A minibinder series against 1,4-dihydroxy-2-naphthoyl-CoA hydrolase

The target, a hydrolase from Myxococcota: MRNSTPAFPVGFADPDGAAGPVTIRQGVAWGELDALGHVNHTVYLRWFENARFAWFERVGIAALMRERGGAVGPILARVSCDYRIPVGFPDAILTSVRCVELGRSSLTLRNSVWSEQHQAVVAEGEVVGVMFDYAAKRSTPISEAVRAAIHTLDGAAMHA

The starting binder, of 77 residues: SRKTFREIYREVAKRFDKNGLLAVIVFAADKPNELVVYVKKSATEEQRKIVEKILEEAKKTAKENGLDLEVKIKEFN

This is the structural model for those sequences.
């Protein structure tokens, strides 16, 4: 019988693709808790962001941003988060990220958050980013180099 | 029996937790021998020294187990 819950970090390279090729681990800070003793819902978006920047390093987007002095880089078009299990303290979470769709200028990233305390996926989400030229105020194509790097890193899990 | 990269990474994570370090640890499937650690720019010099010590000891442990562990320390806000 198949295990329906992927296990981090055993699921680093989960063959079913539940965990992405980039995963980050971080501890929960006491100050992230709300009055109910659970991590505030906005903190999860920060977890997605941390994983996303690690993914940017792997695919060359962070290098491009540094090279261009921030004049070209992704802009968020949409973020969603499904909250499944409240996270408390003490805990540590693993946030995975993978690219599931790649357009001319856009990319769609999926996140999963695993809690060490709960031994389960506690949240999942999706982020749509658009490569943007801030001086021209318009989208710009994802370069061939970045596109190739994304396919190398995420190709098995991506649509099309 | 010999330790794996995963066991070494797990020990590093535990030591970060024990020392109250809120550093971000990055695992990439295509580079299983590379450990990238992000430390907040606001981290104290004492905290940075603890991170460095933990990572140096992890490299030693890896070598003792026939593994070549690469580490990178980066900063974030």
């Amino acid at each position: 019988m198949r295990n329906s819950t992927p296990a981090f970090p055993v699921g680093f390279a989960d063959p079913d693709g539940a965990a992405g090729p980039v995963t980050i681990r971080q501890g929960v800070a006491w100050g992230e808790l709300d009055a109910l003793g659970h991590v505030n819902h906005t903190v999860y978006l920060r977890w997605f962001e941390n994983a996303r920047f690690a993914w940017f390093e792997r695919v060359g987007i962070a290098a491009l941003m540094r090279e261009r002095g921030g004049a070209v880089g992704p802009i968020l078009a949409r973020v969603s988060c499904d909250y499944r299990i409240p996270v408390g303290f003490p805990d540590a979470i693993l946030t995975s990220v993978r690219c599931v769709e790649l357009g001319r200028s856009s990319l769609t990233l999926r996140n999963s958050v695993w809690s060490e305390q709960h031994q389960a996926v506690v949240a999942e989400g999706e982020v749509v980013g658009v490569m943007f030229d801030y001086a021209a105020k318009r989208s710009t194509p994802i370069s061939e180099a970045v596109r190739a790097a994304i396919h190398t890193l995420d190709g098995a899990a991506m649509h099309a | 029996s010999r330790k794996t990269f995963r066991e070494i990474y797990r020990e590093v994570a535990k030591r970060f937790d024990k020392n109250g370090l809120l550093a971000v640890i990055v695992f990439a499937a295509d580079k299983p021998n590379e450990l990238v650690v992000y430390v907040k720019k606001s981290a104290t010099e004492e905290q940075r020294k603890i991170v460095e010590k933990i990572l140096e000891e992890a490299k030693k442990t890896a070598k003792e187990n026939g593994l070549d562990l690469e580490v990178k320390i980066k900063e974030f806000n």

The site centres on a target strand running from Val22 to Gly27. The binder's first strand pairs with it, Ile25 and Phe27 forming backbone hydrogen bonds to target Arg25 and Thr23. The binder's first helix lies over target Arg25, while a target helix presents Asn50, Ala54, Glu57 and Arg58 beside the paired strands. All structures and outcomes here are computed predictions, untested by experiment.

Mutations always refer to the binder, and each mutant is made from and compared with the working design, the best so far.

1. In p.Ala13Tyr + p.Ile25Glu, both original residues meet target Arg25, helical Ala13 by packing and Ile25 through its backbone. The mutant scores far below the starting design, and no reliable complex is predicted. Tyrosine may crowd the arginine, or glutamate may destabilize the pairing strand.

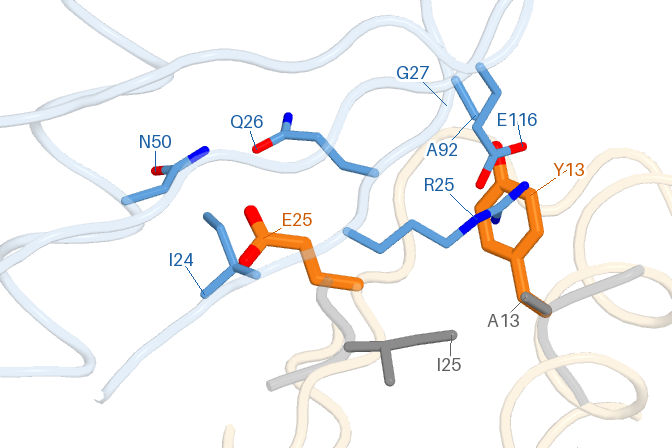
The site of p.Ala13Tyr + p.Ile25Glu near target Arg25 and Glu116, with old side chains gray, new ones orange and target residues blue. These views use one predicted model apiece and draw its polar contacts as dashes; a bond that most other predictions lack is treated as absent in the text.

2. The mutant p.Arg10Tyr + p.Lys31Trp replaces a helical arginine with no lasting target contact and a loop lysine near the like-charged target Arg58. It is expected to be a much weaker binder, and its placement is uncertain. Any relief of repulsion is perhaps outweighed by the cost of accommodating two aromatic rings.

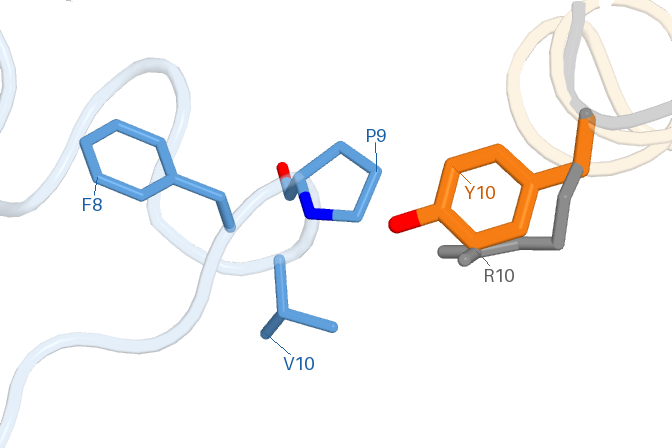
The p.Arg10Tyr mutation with target Phe8, Pro9 and Val10.

3. With p.Phe27Ala + p.Asp30Phe, the binder exchanges a ring resting on target Thr23 and Arg25 and a loop aspartate salt-bridged to target Arg58. The pair is predicted to be highly damaging. No clear binding mode remains, plausibly because packing and charge pairing go together.

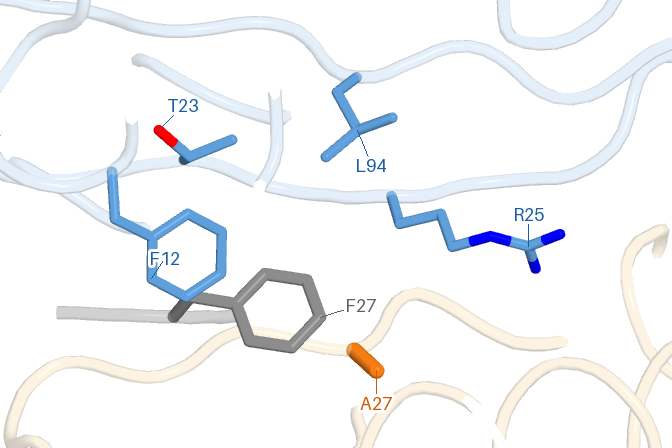
A view of p.Phe27Ala with target Thr23 and Arg25.

4. Next, p.Arg6Ile + p.Val26Met alters a helix residue that grazes target Pro9, Val10 and Phe12, and a strand valine seated against target Ile24 and Ala54. The modelled interaction gets much weaker, leaving no dependable contacts. Methionine may be too long for the space between the target's strand and helix.

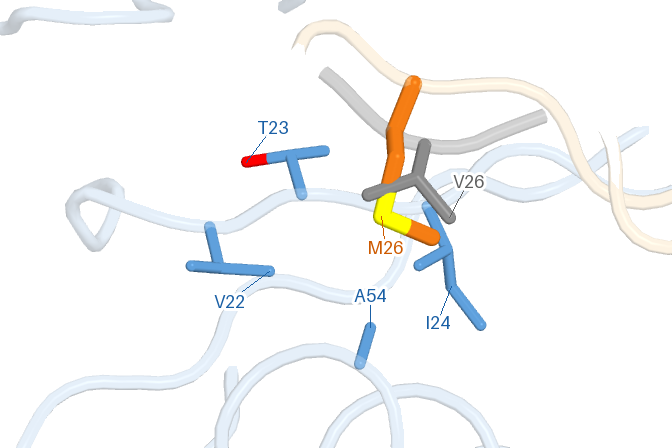
The p.Val26Met mutation beside target Ile24 and Ala54.

5. In p.Asp30Phe + p.Val36Glu, the aspartate pairs with target Arg58, whereas the valine, on the second strand, has no regular target partner. This mutant scores far below the working design and cannot be placed with confidence. Loss of the salt bridge is a likely cause, though a new charge at position 36 could also disturb the fold.

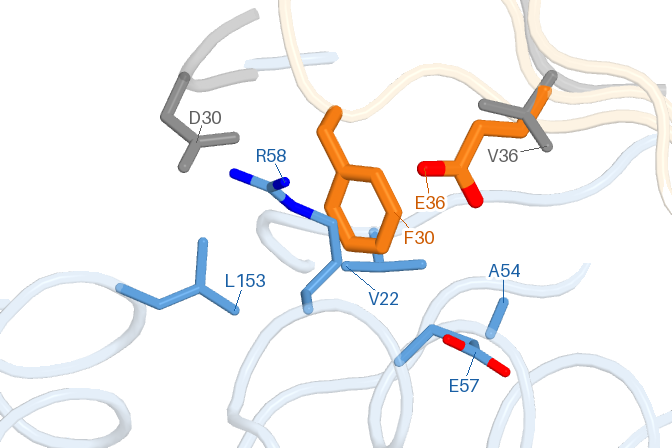
The positions of p.Asp30Phe + p.Val36Glu, with target Glu57, Arg58 and Leu153.

6. The pair p.Glu7Asp + p.Val24Leu changes a helical glutamate without steady target contact and a first-strand valine lying against target Ile24 and Gln26. The mutant is expected to be a much stronger binder and becomes the working design. Leu24 keeps both contacts and also reaches target Asn50, while Asp7 stays unengaged. The longer side chain probably fills space that valine leaves open.

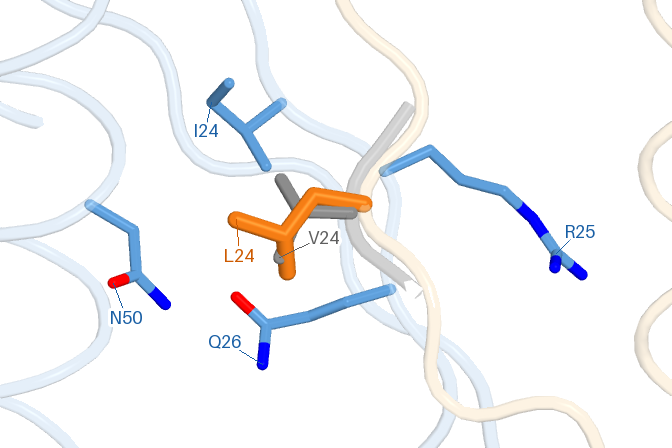
The p.Val24Leu mutation among target Ile24, Gln26 and Asn50.

7. In p.Tyr9Trp + p.Lys74Glu, helical Tyr9 has no consistent target contact, and Lys74, on the third strand, forms a salt bridge with target Glu57. The modelled interaction becomes far weaker and its geometry uncertain. Charge reversal probably turns attraction into repulsion, although the larger ring may contribute.

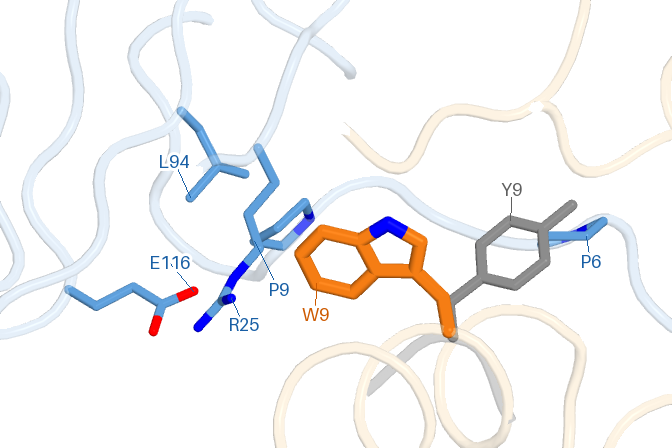
A view of p.Tyr9Trp with target Pro9, Arg25 and Leu94.

8. The mutant p.Val26Asn + p.Tyr38Asn replaces the valine against target Ile24 and Ala54 and a second-strand tyrosine that brushes target Glu57. The combination is predicted to be severely damaging, with no well-defined complex. A polar amide at position 26 would give up water without finding good partners on these nonpolar side chains.

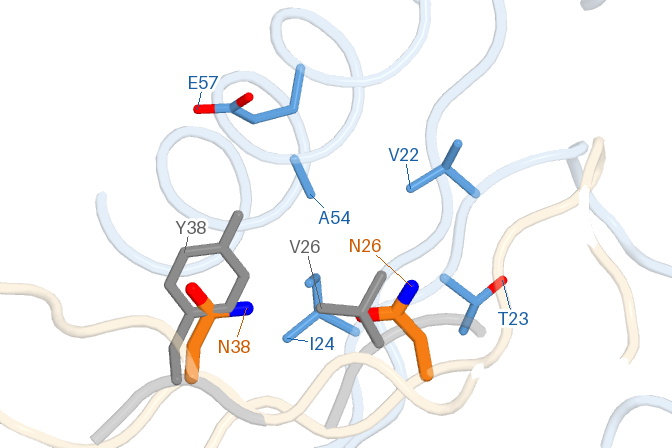
The positions of p.Val26Asn + p.Tyr38Asn, with target Ile24, Ala54 and Glu57.

9. With p.Leu24Val + p.Gly66Gln, the changes fall on the leucine touching target Ile24, Gln26 and Asn50 and on a loop glycine outside the interface. The mutant scores far below the working design. Val24 keeps the first two contacts but loses target Asn50, and Gln66 makes none. This mirrors mutant 6 and supports the inference that reach at position 24 matters.

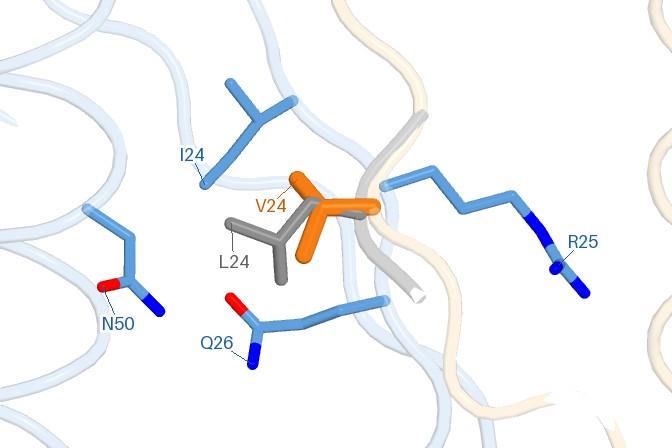
The p.Leu24Val mutation among target Ile24, Gln26 and Asn50.

10. Both residues changed in p.Ala23Leu + p.Tyr38Glu make only glancing contacts, loop Ala23 with target Arg25 and Gln26, and Tyr38 with target Glu57. A much weaker binder is expected, with no trustworthy placement. Leucine may crowd the approach to the first strand, and glutamate may repel target Glu57.

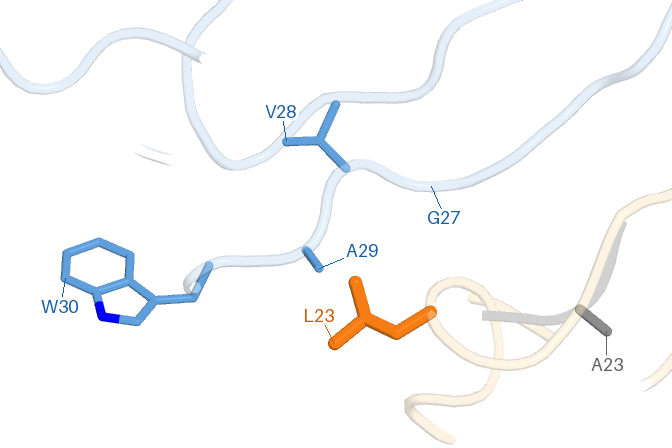
A view of p.Ala23Leu with target Gly27 through Trp30.

11. On the first helix, p.Arg10Trp + p.Ala13Asp replaces an unengaged arginine and the alanine against target Arg25. The modelled interaction gets far weaker, and no convincing arrangement emerges. Aspartate could in principle pair with target Arg25, but it suits helices poorly and adds negative charge near binder Asp17 and target Glu116.

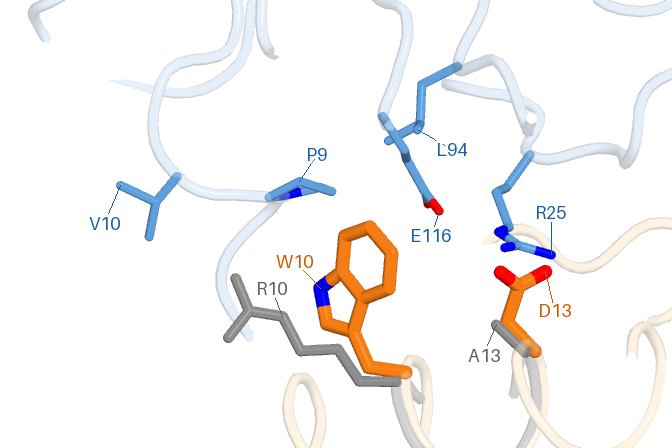
The positions of p.Arg10Trp + p.Ala13Asp, with target Val10, Arg25 and Glu116.

12. The mutant p.Asp30Phe + p.Lys31Phe alters two neighbours of target Arg58: the aspartate forms a salt bridge with it, and the lysine rests against it despite their like charges. These mutations are predicted to be very damaging, and the binder's position is unresolved. Aromatic rings can stack on arginine, but here they apparently cannot replace the charged loop residues.

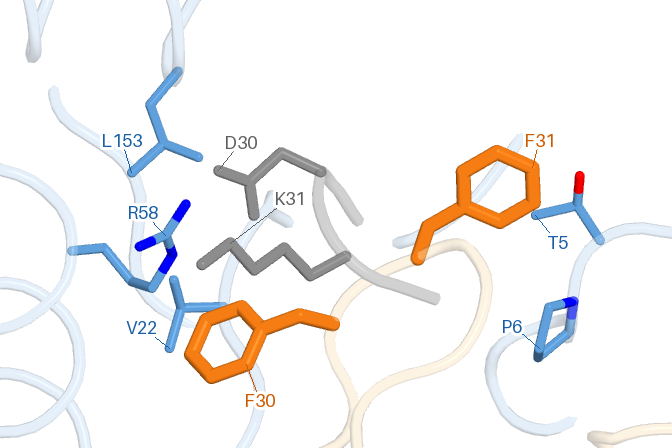
A view of p.Asp30Phe + p.Lys31Phe with target Val22, Arg58 and Leu153.

13. In p.Asp17Asn + p.Asp30Glu, both aspartates form salt bridges, helical Asp17 with target Arg25 and Asp30 with target Arg58. The mutant scores far below the working design and yields no reliable contacts. Neutralizing one acid, lengthening the other, or both may upset the pairing with these arginines.

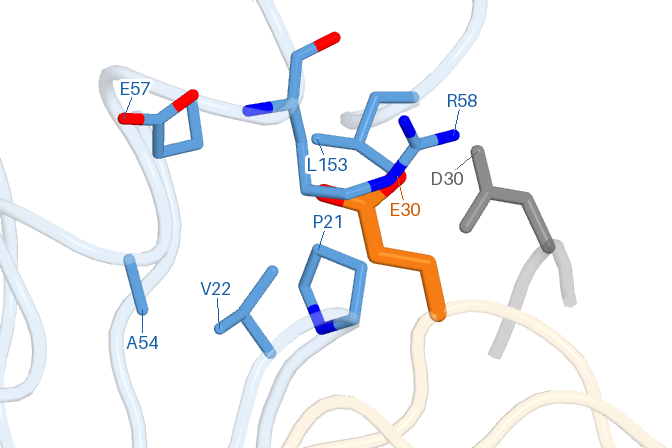
The p.Asp30Glu mutation with target Val22, Glu57 and Arg58.

14. Along the first strand, p.Leu24Ser + p.Phe27Trp replaces the leucine against target Ile24, Gln26 and Asn50 and the ring against target Phe8, Thr23 and Arg25. The mutant is expected to be a weaker binder. Ser24 touches only target Ile24, and Trp27 retains only the backbone hydrogen bond to target Thr23, so reduced packing at either position could be responsible.

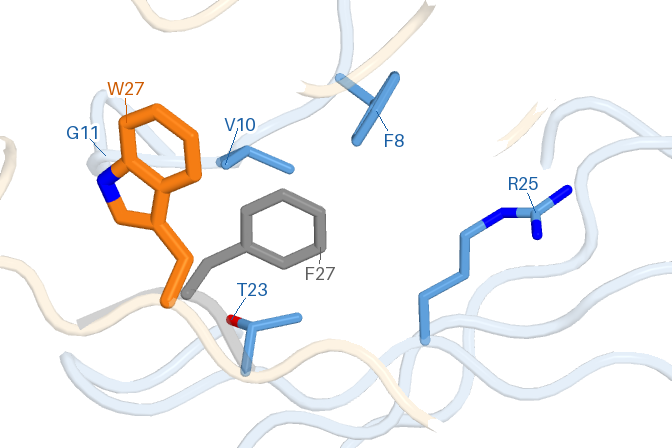
The p.Phe27Trp mutation with target Phe8, Thr23 and Arg25.

15. The pair p.Phe5Leu + p.Val26Tyr changes a helical phenylalanine with no stable target contact and the valine against target Ile24 and Ala54. The modelled interaction gets much weaker, without a credible bound structure. Tyrosine is probably too bulky for the valine's place, although Leu5 could also alter the binder's own packing.

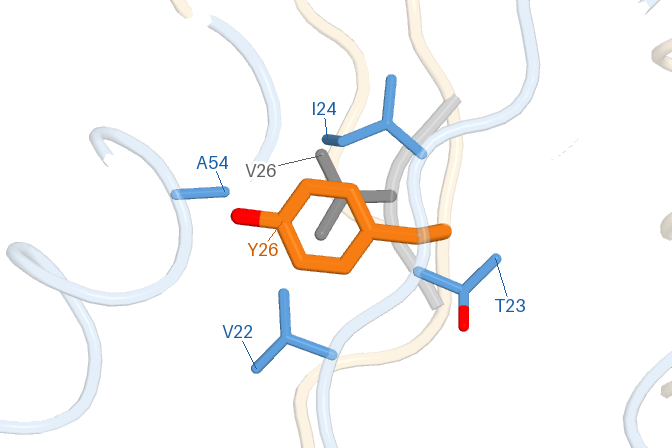
A view of p.Val26Tyr beside target Ile24 and Ala54.

16. In p.Arg6Glu + p.Ala29Arg, helical Arg6 only skims target Phe8, while binder Ala29, in a loop, meets target Pro21 by packing and a backbone hydrogen bond. The pair is predicted to be highly advantageous and is carried forward. Glu6 lies against target Val10, and Arg29 keeps both links to target Pro21. The binder also shifts: Leu22 gains contact with target Gly27 and Ala28 with target Arg58, while Phe27 loses its packing against target Thr23 and Arg25. The gain may come from this reseating and cannot be assigned to either mutation alone.

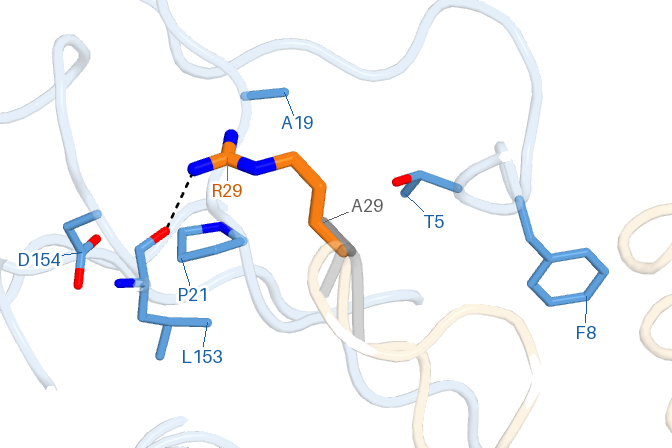
The p.Ala29Arg mutation with target Ala19, Pro21, Leu153 and Asp154.

17. The mutant p.Phe27Ala + p.Asp68Thr changes Phe27, now linked to target Thr23 only through its backbone, and a loop aspartate outside the interface. It scores below the working design. Ala27 keeps the hydrogen bond and touches target Phe8 and Pro9, Thr68 stays unengaged, and Leu22 loses target Gly27. The ring may help position the binder, but the contacts do not clearly explain the decline.

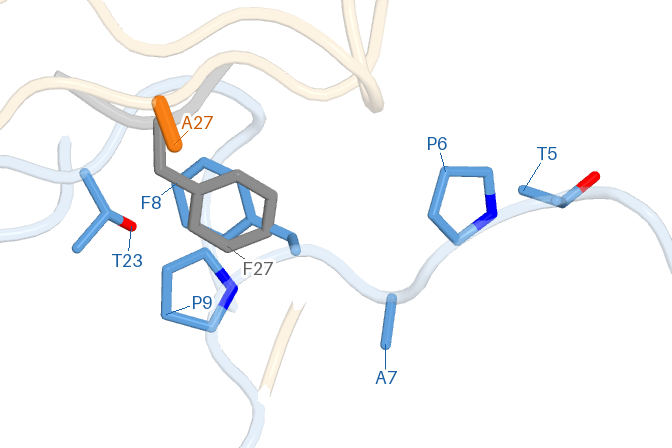
A view of p.Phe27Ala with target Phe8, Pro9 and Thr23.

18. In p.Phe27Glu + p.Arg29Val, Phe27 bonds to the backbone of target Thr23, and Arg29 bonds to and rests on target Pro21. The mutant is expected to be a far weaker binder and has no settled placement. Both new residues could still form backbone bonds, which suggests that side-chain shape or the more negative charge is at fault.

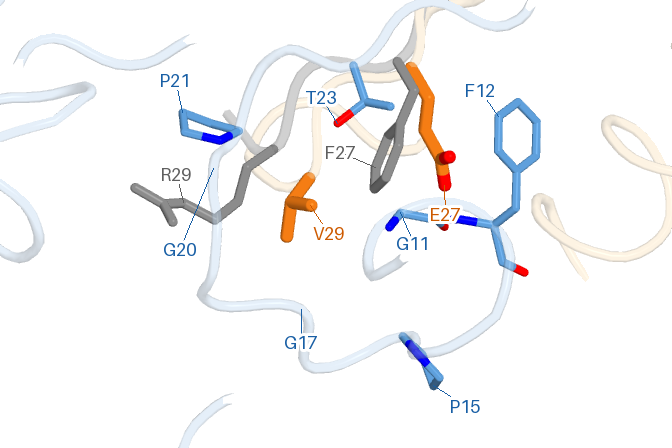
The positions of p.Phe27Glu + p.Arg29Val, with target Phe12, Pro21 and Thr23.

The best design overall is mutant 16, which carries p.Arg6Glu + p.Glu7Asp + p.Val24Leu + p.Ala29Arg, scores far above the start and has a confidently predicted interface. Its sequence is: SRKTFEDIYREVAKRFDKNGLLALIVFARDKPNELVVYVKKSATEEQRKIVEKILEEAKKTAKENGLDLEVKIKEFN

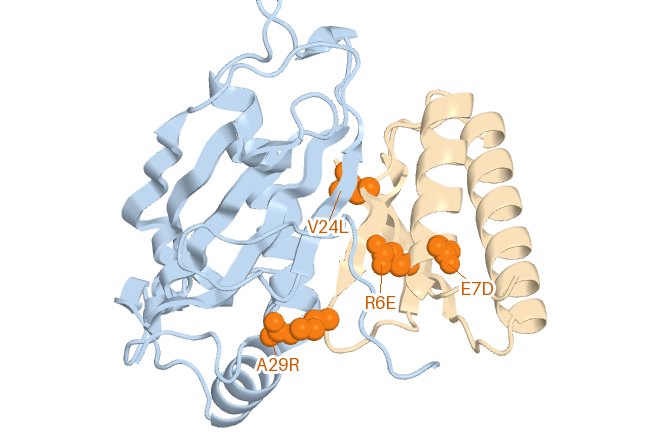
The final complex, with the target pale blue, the binder pale orange and side chains that differ from the start as orange spheres.

Against this target, the predictions favor a binder whose backbone at positions 25, 27 and 29 pairs with target Arg25, Thr23 and Pro21, supported by closely fitted nonpolar side chains. The clearest preference is for leucine at 24, long enough to reach target Asn50. Valine at 26 suits target Ile24 and Ala54, alanine at 13 fits against target Phe8 and Arg25, and phenylalanine remains preferred at 27. Glu6 and Arg29 are favored as a pair. Around this core, the predictions favor complementary charges: Asp17 for target Arg25, Asp30 and Glu34 for target Arg58, and Lys74 for target Glu57.

Because every mutant carries two mutations, rules for single positions remain inferences. With that caution, the changes to avoid are shorter side chains at 24, larger or polar ones at 26, bulk or negative charge at 13, replacement of Phe27, and any removal or reversal of the salt-bridging charges.